Researcher: The starting design is a nanobody against an AMP-dependent synthetase/ligase domain-containing protein from Prosthecomicrobium hirschii.

Target: MAFVQSDLDALDAAMRGGVKSLRTADGKTIEYQSVSDYQRLRAMMLDDIAAASPARVSRSLVVGHDRG

Nanobody: QVQLVESGGGSVQAGGSLRLSCVASGDTFSLKEMGWFRQAPGKEREGVAALPTDSGITYYADSVKGRFTVSLDNAKNTVYLQMNSLKPEDTALYYCAAALRASYSEPFSLNYDYWGQGTQVTVSA

A model of the two together, with the target as the first chain:
Amino acid sequence: MAFVQSDLDALDAAMRGGVKSLRTADGKTIEYQSVSDYQRLRAMMLDDIAAASPARVSRSLVVGHDRG
Amino acid sequence: QVQLVESGGGSVQAGGSLRLSCVASGDTFSLKEMGWFRQAPGKEREGVAALPTDSGITYYADSVKGRFTVSLDNAKNTVYLQMNSLKPEDTALYYCAAALRASYSEPFSLNYDYWGQGTQVTVSA
């Protein structure tokens, strides 16, 4: 399952709390070690969320940003 | 072009620890993700832990969070699974797997390109 808004909210809440892990909507635990890992995760989550929005970003799906 | 060899399996009592190792050889710099899967008798194979090879991000199934730690030593092309607080439910054949692409959202649904032969872990009550 692609990342959803609740995954992004969980990631941001973890970062605010100084916690280096989050639980995703589909039941995985993700751990990261650095700010650059956090930033990479966040970018991927934003891309998935944008790609799932039929009103906003159908072009991203055509470009093949995530072939998963 | 890539061979994966697991080791470190065995029998332990509940609460015990084991460390699995998986050594990758061949064209290893093409690997983008590595992970551990397990299959108990009569059950479907399930993802346990995974990581992309180029970051500090790690993934765990809910059933093993807080007990298992996956790590990668790129210099030795070796992925490890440290298993603590083992339970009888962890009894399974454990497989190392590697993929030519990574998935940040669905690492356990990724179609892994290479698989090891498996190493047995047995946890008695």

How does it sit?

Modeller: Every structure and outcome here is predicted, not measured. Numbering is sequential along each chain. Nanobody Thr58 and Tyr60 pair backbones with Glu31 and Thr29 on a target strand, and nanobody Asp62 forms a salt bridge with target Arg23. CDR2 also meets the target helix around Asp37, while CDR3 reaches that helix, the N-terminus and Lys28.

Researcher: Take nanobody aspartate 54 to tyrosine, glycine 56 to tyrosine and tyrosine 104 to phenylalanine. On the target, Asp54 pairs with Arg40, Gly56 hydrogen-bonds to Asp37, and Tyr104 contacts Phe3, Arg40 and Met44.

Modeller: The mutant ranks far worse, with no reliable pose. Removing both polar partners of target Arg40 may contribute, but the mutations cannot be separated.

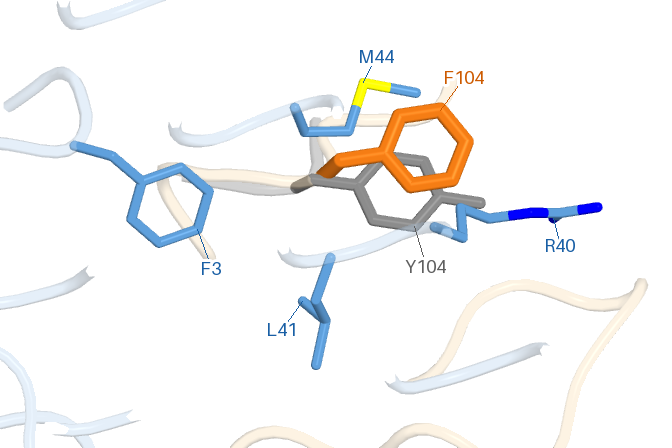
Tyrosine 104 to phenylalanine overlaid on the earlier pose near Phe3, Arg40 and Met44, with the old side chain gray, the new orange and target residues blue. In every panel, a dashed line is a polar contact in that particular model; the text goes by what most predictions agree on, which may be fewer bonds.

Researcher: What about arginine 101 to leucine, a CDR3 position without steady target contact?

Modeller: Predicted binding is improved, and this becomes the template. Leucine makes no steady contact either, and Asp62 loses a backbone bond to target Gly27, so the contacts leave the gain unexplained.

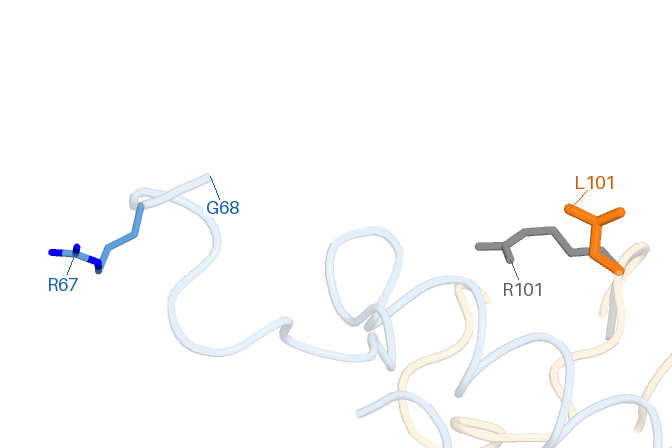
Arginine 101 to leucine, with target Arg67 and Gly68.

Researcher: And glutamate 106 to methionine? Glu106 hydrogen-bonds to the backbone of target Met1.

Modeller: It is predicted to weaken binding greatly. Methionine still touches Met1 but loses the bond, and neighbouring Ser105 loses its bond to target Lys28. A carboxylate probably suits this chain end better.

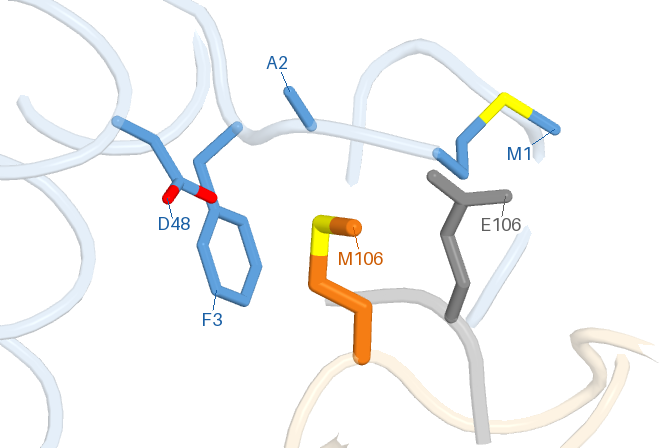
Glutamate 106 to methionine, with target Met1, Ala2 and Phe3.

Researcher: Tyrosine 59 to phenylalanine? Tyr59 rests against target Ile30.

Modeller: That is far inferior by the score. The ring still meets Ile30, though Ser105's bond to target Lys28 disappears. The hydroxyl seems to matter, but the contacts do not show how.

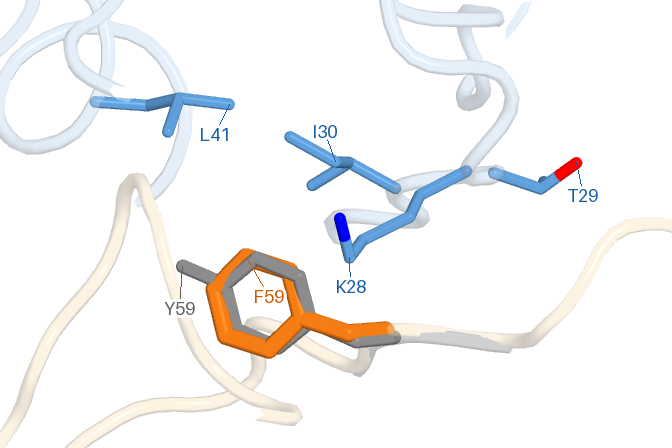
Tyrosine 59 to phenylalanine, with target Lys28 and Ile30.

Researcher: Threonine 58 to aspartate? Thr58 pairs backbones with target Glu31.

Modeller: The mutation is predicted to be very harmful, and the pose becomes uncertain. Aspartate favors strands less than threonine does and may repel Glu31.

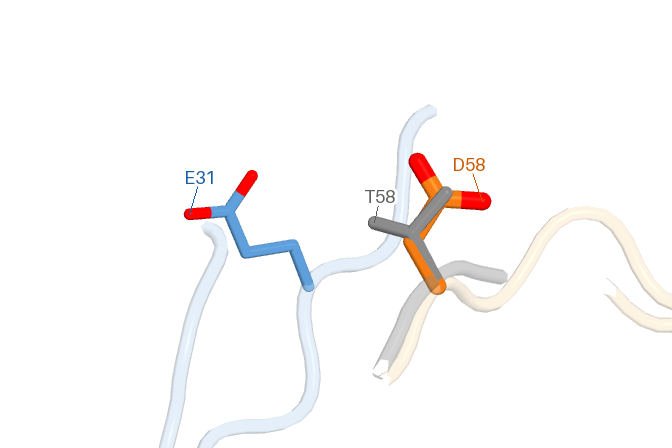
Threonine 58 to aspartate overlaid on the earlier pose, with target Glu31.

Researcher: Consider serine 55 to arginine, isoleucine 57 to lysine and threonine 58 to tyrosine. Ser55 grazes target Asp37 and Arg40, Ile57 lies against target Asp37 and Leu41, and Thr58 joins the strand pairing.

Modeller: Predicted binding is sharply reduced, without a dependable pose. New positive charges near target Arg40 could be responsible, though no mutation is isolated.

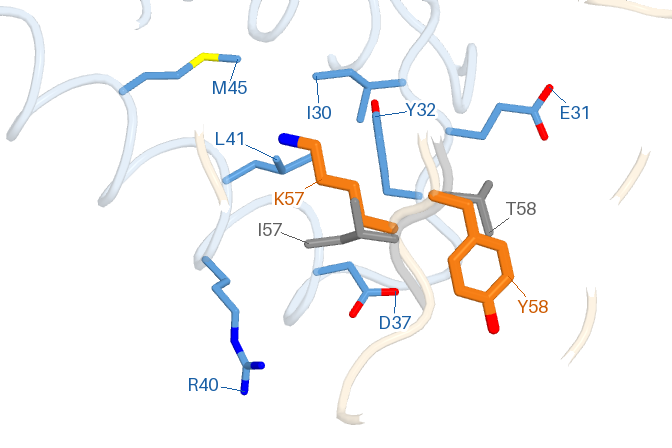
Isoleucine 57 to lysine and threonine 58 to tyrosine overlaid on the earlier pose, with target Glu31, Asp37 and Leu41.

Researcher: Glutamate 106 to aspartate, at the position bonded to target Met1?

Modeller: This ranks better and becomes the template. Aspartate keeps that bond and adds a salt bridge to target Lys28, while Ser105 also bonds to Met1. The shorter side chain seems to place its charge better, despite nearby target Asp26 and Pro107's lost contact with Lys28.

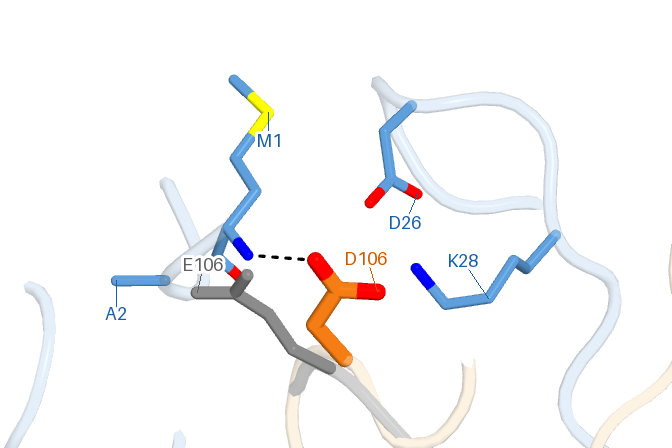
Glutamate 106 to aspartate, with target Met1, Asp26 and Lys28.

Researcher: Serine 55 to glycine? Ser55 only brushes target Asp37.

Modeller: The mutant is inferior by the score. Glycine remains peripheral, but Tyr104 stops packing against target Arg40 and Asp106 loses its salt bridge. Added loop flexibility may unsettle them indirectly.

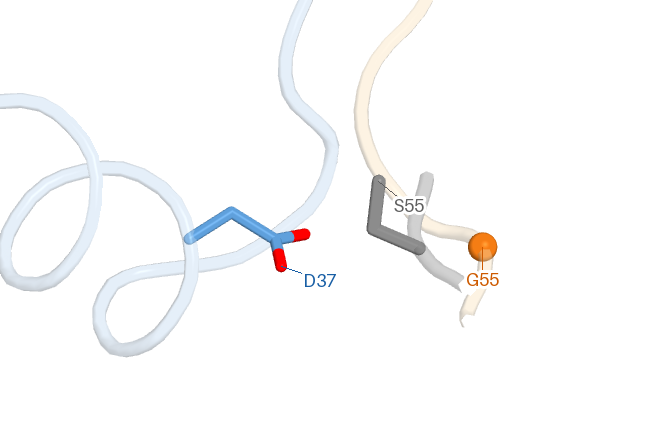
Serine 55 to glycine, with target Asp37.

Researcher: Suppose serine 55 to glycine comes with proline 52 to methionine and leucine 101 to arginine. Neither Pro52 nor Leu101 steadily touches the target.

Modeller: Together they are predicted to strengthen binding, giving a new template. None gains a steady contact. Tyr104 gains contact with target Phe3 but loses its hydrogen bond to Arg40, and Pro107 returns to target Lys28. Gly55 and Arg101 each ranked worse in earlier comparisons, so Met52 or the combination may be reshaping the loops.

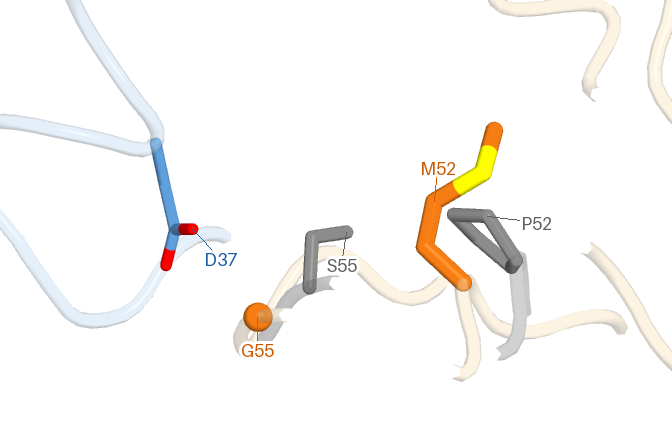
Serine 55 to glycine and proline 52 to methionine, with target Asp37.

Researcher: Glycine 56 to serine? Its backbone bonds to target Asp37.

Modeller: That ranks much worse. Serine bonds to target Gln33 and Arg40, but Ile57 comes away from target Asp37 and Leu41. Glycine probably permits the turn that seats Ile57, and extra hydrogen bonds do not compensate.

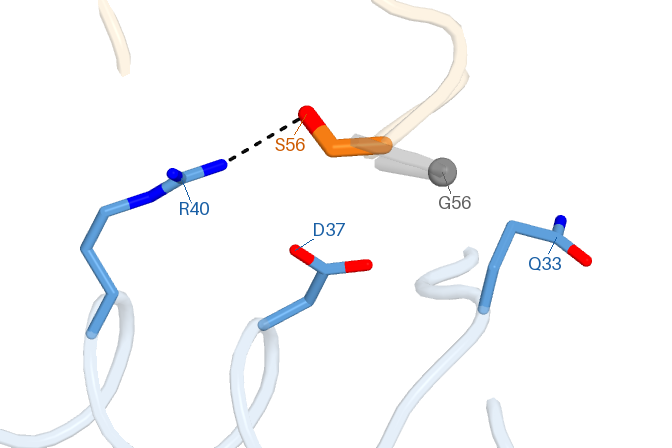
Glycine 56 to serine, with target Gln33, Asp37 and Arg40.

Researcher: How about glycine 55 to serine, leucine 100 to asparagine and alanine 102 to serine? Only Gly55 reaches the target, grazing Asp37.

Modeller: The set is predicted to be strongly harmful. The new residues add almost no contact, and Gly56 loses its bond to target Asp37. Loop shape may suffer, though the cause is unclear.

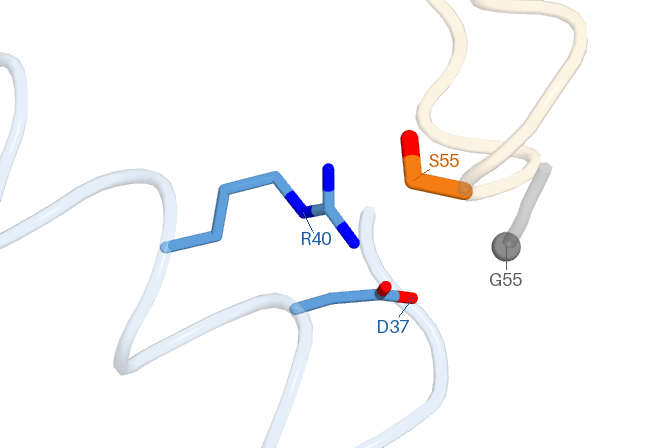
Glycine 55 to serine, with target Asp37 and Arg40.

Researcher: Glycine 55 to histidine, glycine 56 to arginine and tyrosine 59 to aspartate? The glycines sit by target Asp37, and Tyr59 covers target Ile30.

Modeller: By the score this is far inferior, and no trustworthy pose emerges. Crowding the turn or putting charge against Ile30 could each account for it.

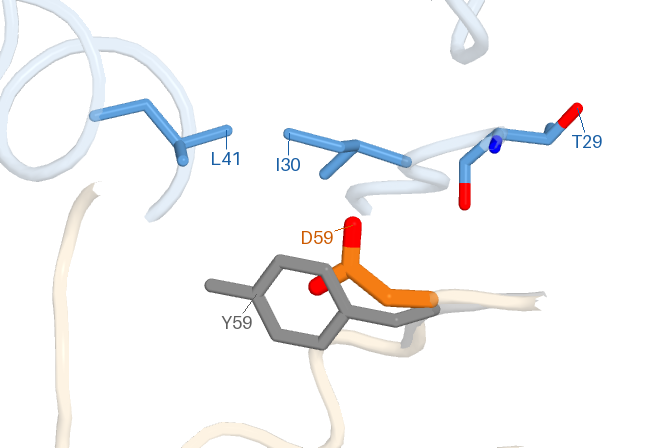
Tyrosine 59 to aspartate overlaid on the earlier pose, with target Thr29, Ile30 and Leu41.

Researcher: Glutamate 33 to tryptophan, in CDR1? Glu33 has no steady target contact.

Modeller: Predicted binding is greatly reduced. Tryptophan makes none either. Met52 reaches target Arg40, but Ile57 leaves target Leu41, and Tyr104 leaves target Phe3 and Arg40. The bulky ring may displace neighbouring loops.

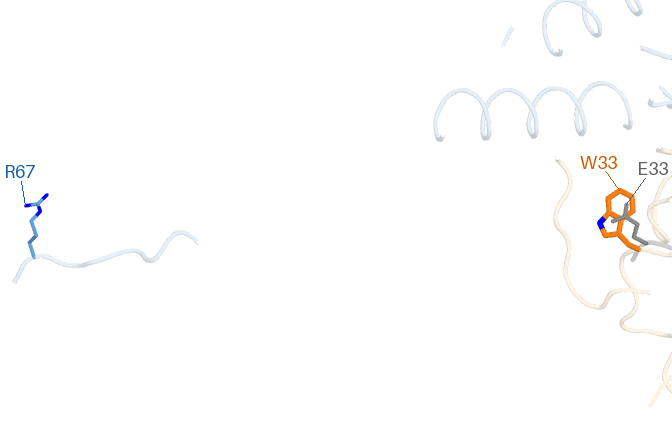
Glutamate 33 to tryptophan, with target Arg67.

Researcher: Serine 105 to tyrosine? Ser105 bonds to target Met1 and Lys28 and touches Ala2 and Phe3.

Modeller: It ranks worse. Tyrosine adds a hydrogen bond to target Asp26, but both it and Asp106 lack bonds to Met1. A small side chain seems to fit the N-terminus better.

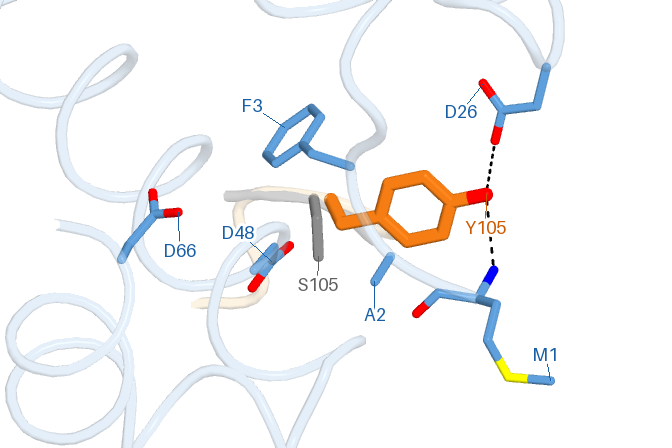
Serine 105 to tyrosine, with target Met1, Phe3 and Asp26.

Researcher: Tyrosine 59 to leucine, serine 105 to arginine and asparagine 111 to histidine? Tyr59 meets target Ile30, Ser105 holds the target's N-terminus, and Asn111 has no steady contact.

Modeller: These are predicted to weaken binding severely, leaving the pose unresolved. Positions 59 and 105 each proved sensitive alone, so either could contribute.

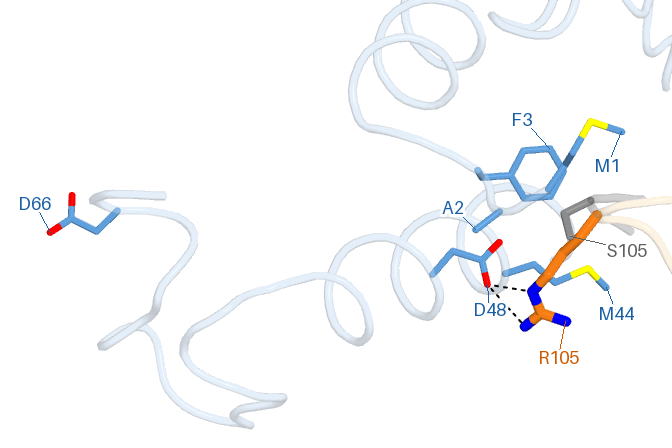
Serine 105 to arginine, with target Met1, Ala2 and Phe3.

Researcher: Proline 107 to tryptophan? Pro107 leans on target Lys28.

Modeller: The mutant ranks far worse. Tryptophan also reaches target Phe3, Thr24 and Ile30, but Ser105 loses Phe3 and Tyr104 loses target Arg40. Bulk, or the loss of proline's rigidity, probably distorts CDR3.

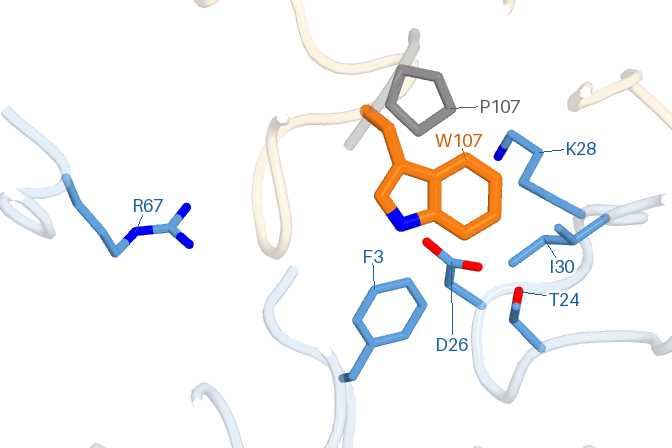
Proline 107 to tryptophan, with target Phe3, Thr24, Lys28 and Ile30.

Researcher: Tyrosine 104 to glutamine? Tyr104 spans target Phe3, Arg40 and Met44.

Modeller: Predicted binding is much reduced. Glutamine retains only Met44, suggesting that a broad ring is needed to bridge this patch.

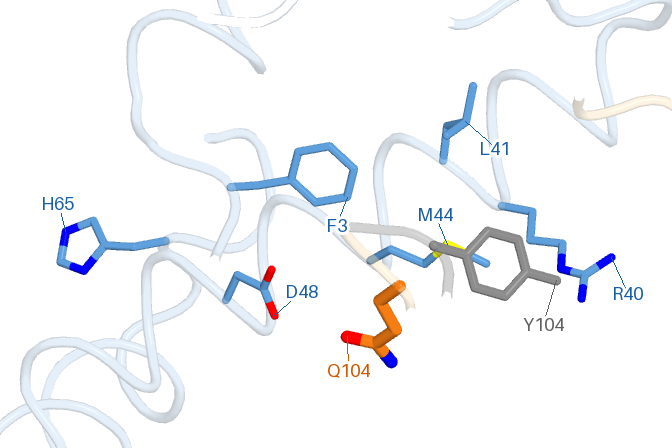
Tyrosine 104 to glutamine, with target Phe3, Arg40 and Met44.

Researcher: Alanine 102 to glutamate, where there is no steady target contact?

Modeller: It is predicted to be harmless, ranking about the same, and the template stays. Glutamate finds no steady partner and presumably faces solvent.

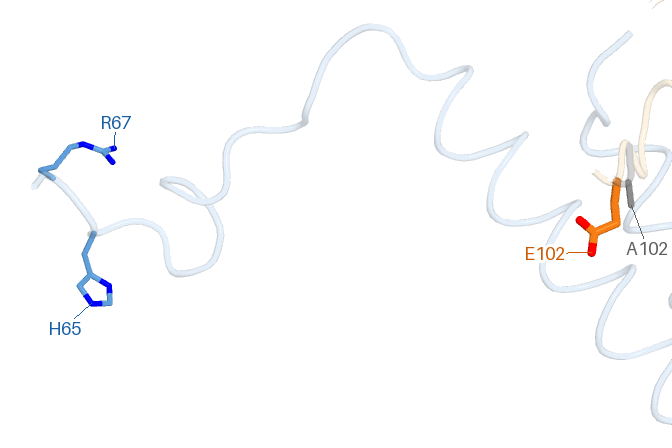
Alanine 102 to glutamate, with target His65 and Arg67.

Researcher: Isoleucine 57 to valine, tyrosine 59 to threonine and tyrosine 104 to isoleucine? On the target, these touch Asp37 and Leu41, Ile30, and the Phe3 patch, respectively.

Modeller: The result is far inferior by the score, and the pose shifts. Val57 keeps its partners, Thr59 trades target Ile30 for Lys28, and Ile104 misses target Arg40. The smaller side chains probably underfill the interface together.

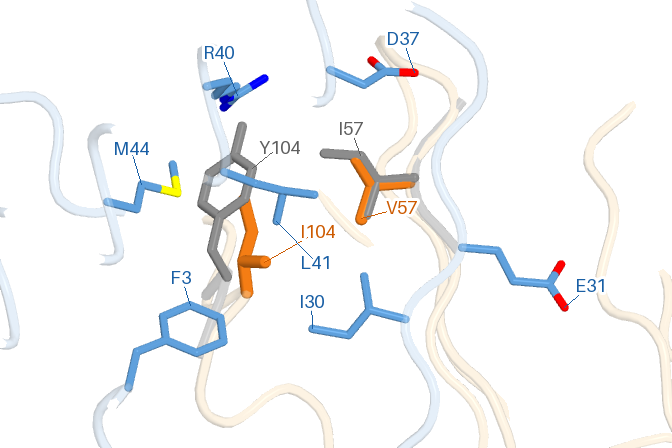
Tyrosine 104 to isoleucine and isoleucine 57 to valine, with target Phe3, Asp37, Leu41 and Met44.

Researcher: Which design is best overall?

Modeller: The one carrying proline 52 to methionine, serine 55 to glycine and glutamate 106 to aspartate, with Arg101 restored. It ranks far better than the start, with a confidently predicted interface.

Final design: QVQLVESGGGSVQAGGSLRLSCVASGDTFSLKEMGWFRQAPGKEREGVAALMTDGGITYYADSVKGRFTVSLDNAKNTVYLQMNSLKPEDTALYYCAAALRASYSDPFSLNYDYWGQGTQVTVSA

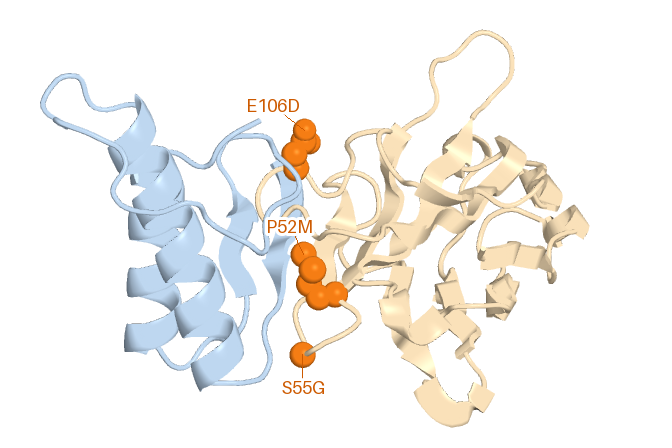
The final complex, with the target pale blue, the nanobody pale orange and side chains differing from the start as orange spheres.

Researcher: What does this target want from a binder?

Modeller: The predictions favor backbone pairing with its strand through nanobody Thr58 and Tyr60, with Tyr59 over target Ile30 and Asp62 beside target Arg23. At its helix, they favor glycine at binder position 56, hydrophobic Ile57 against Leu41, and aromatic Tyr104 across Phe3, Arg40 and Met44. Near its N-terminus and Lys28, they favor small Ser105, short acidic Asp106 and rigid Pro107. Met52 and Gly55 are supported only in combination. The predictions disfavor acid at binder position 58, shrinking the tyrosines at 59 and 104, and bulk at 33, 105 or 107, even when it adds contacts.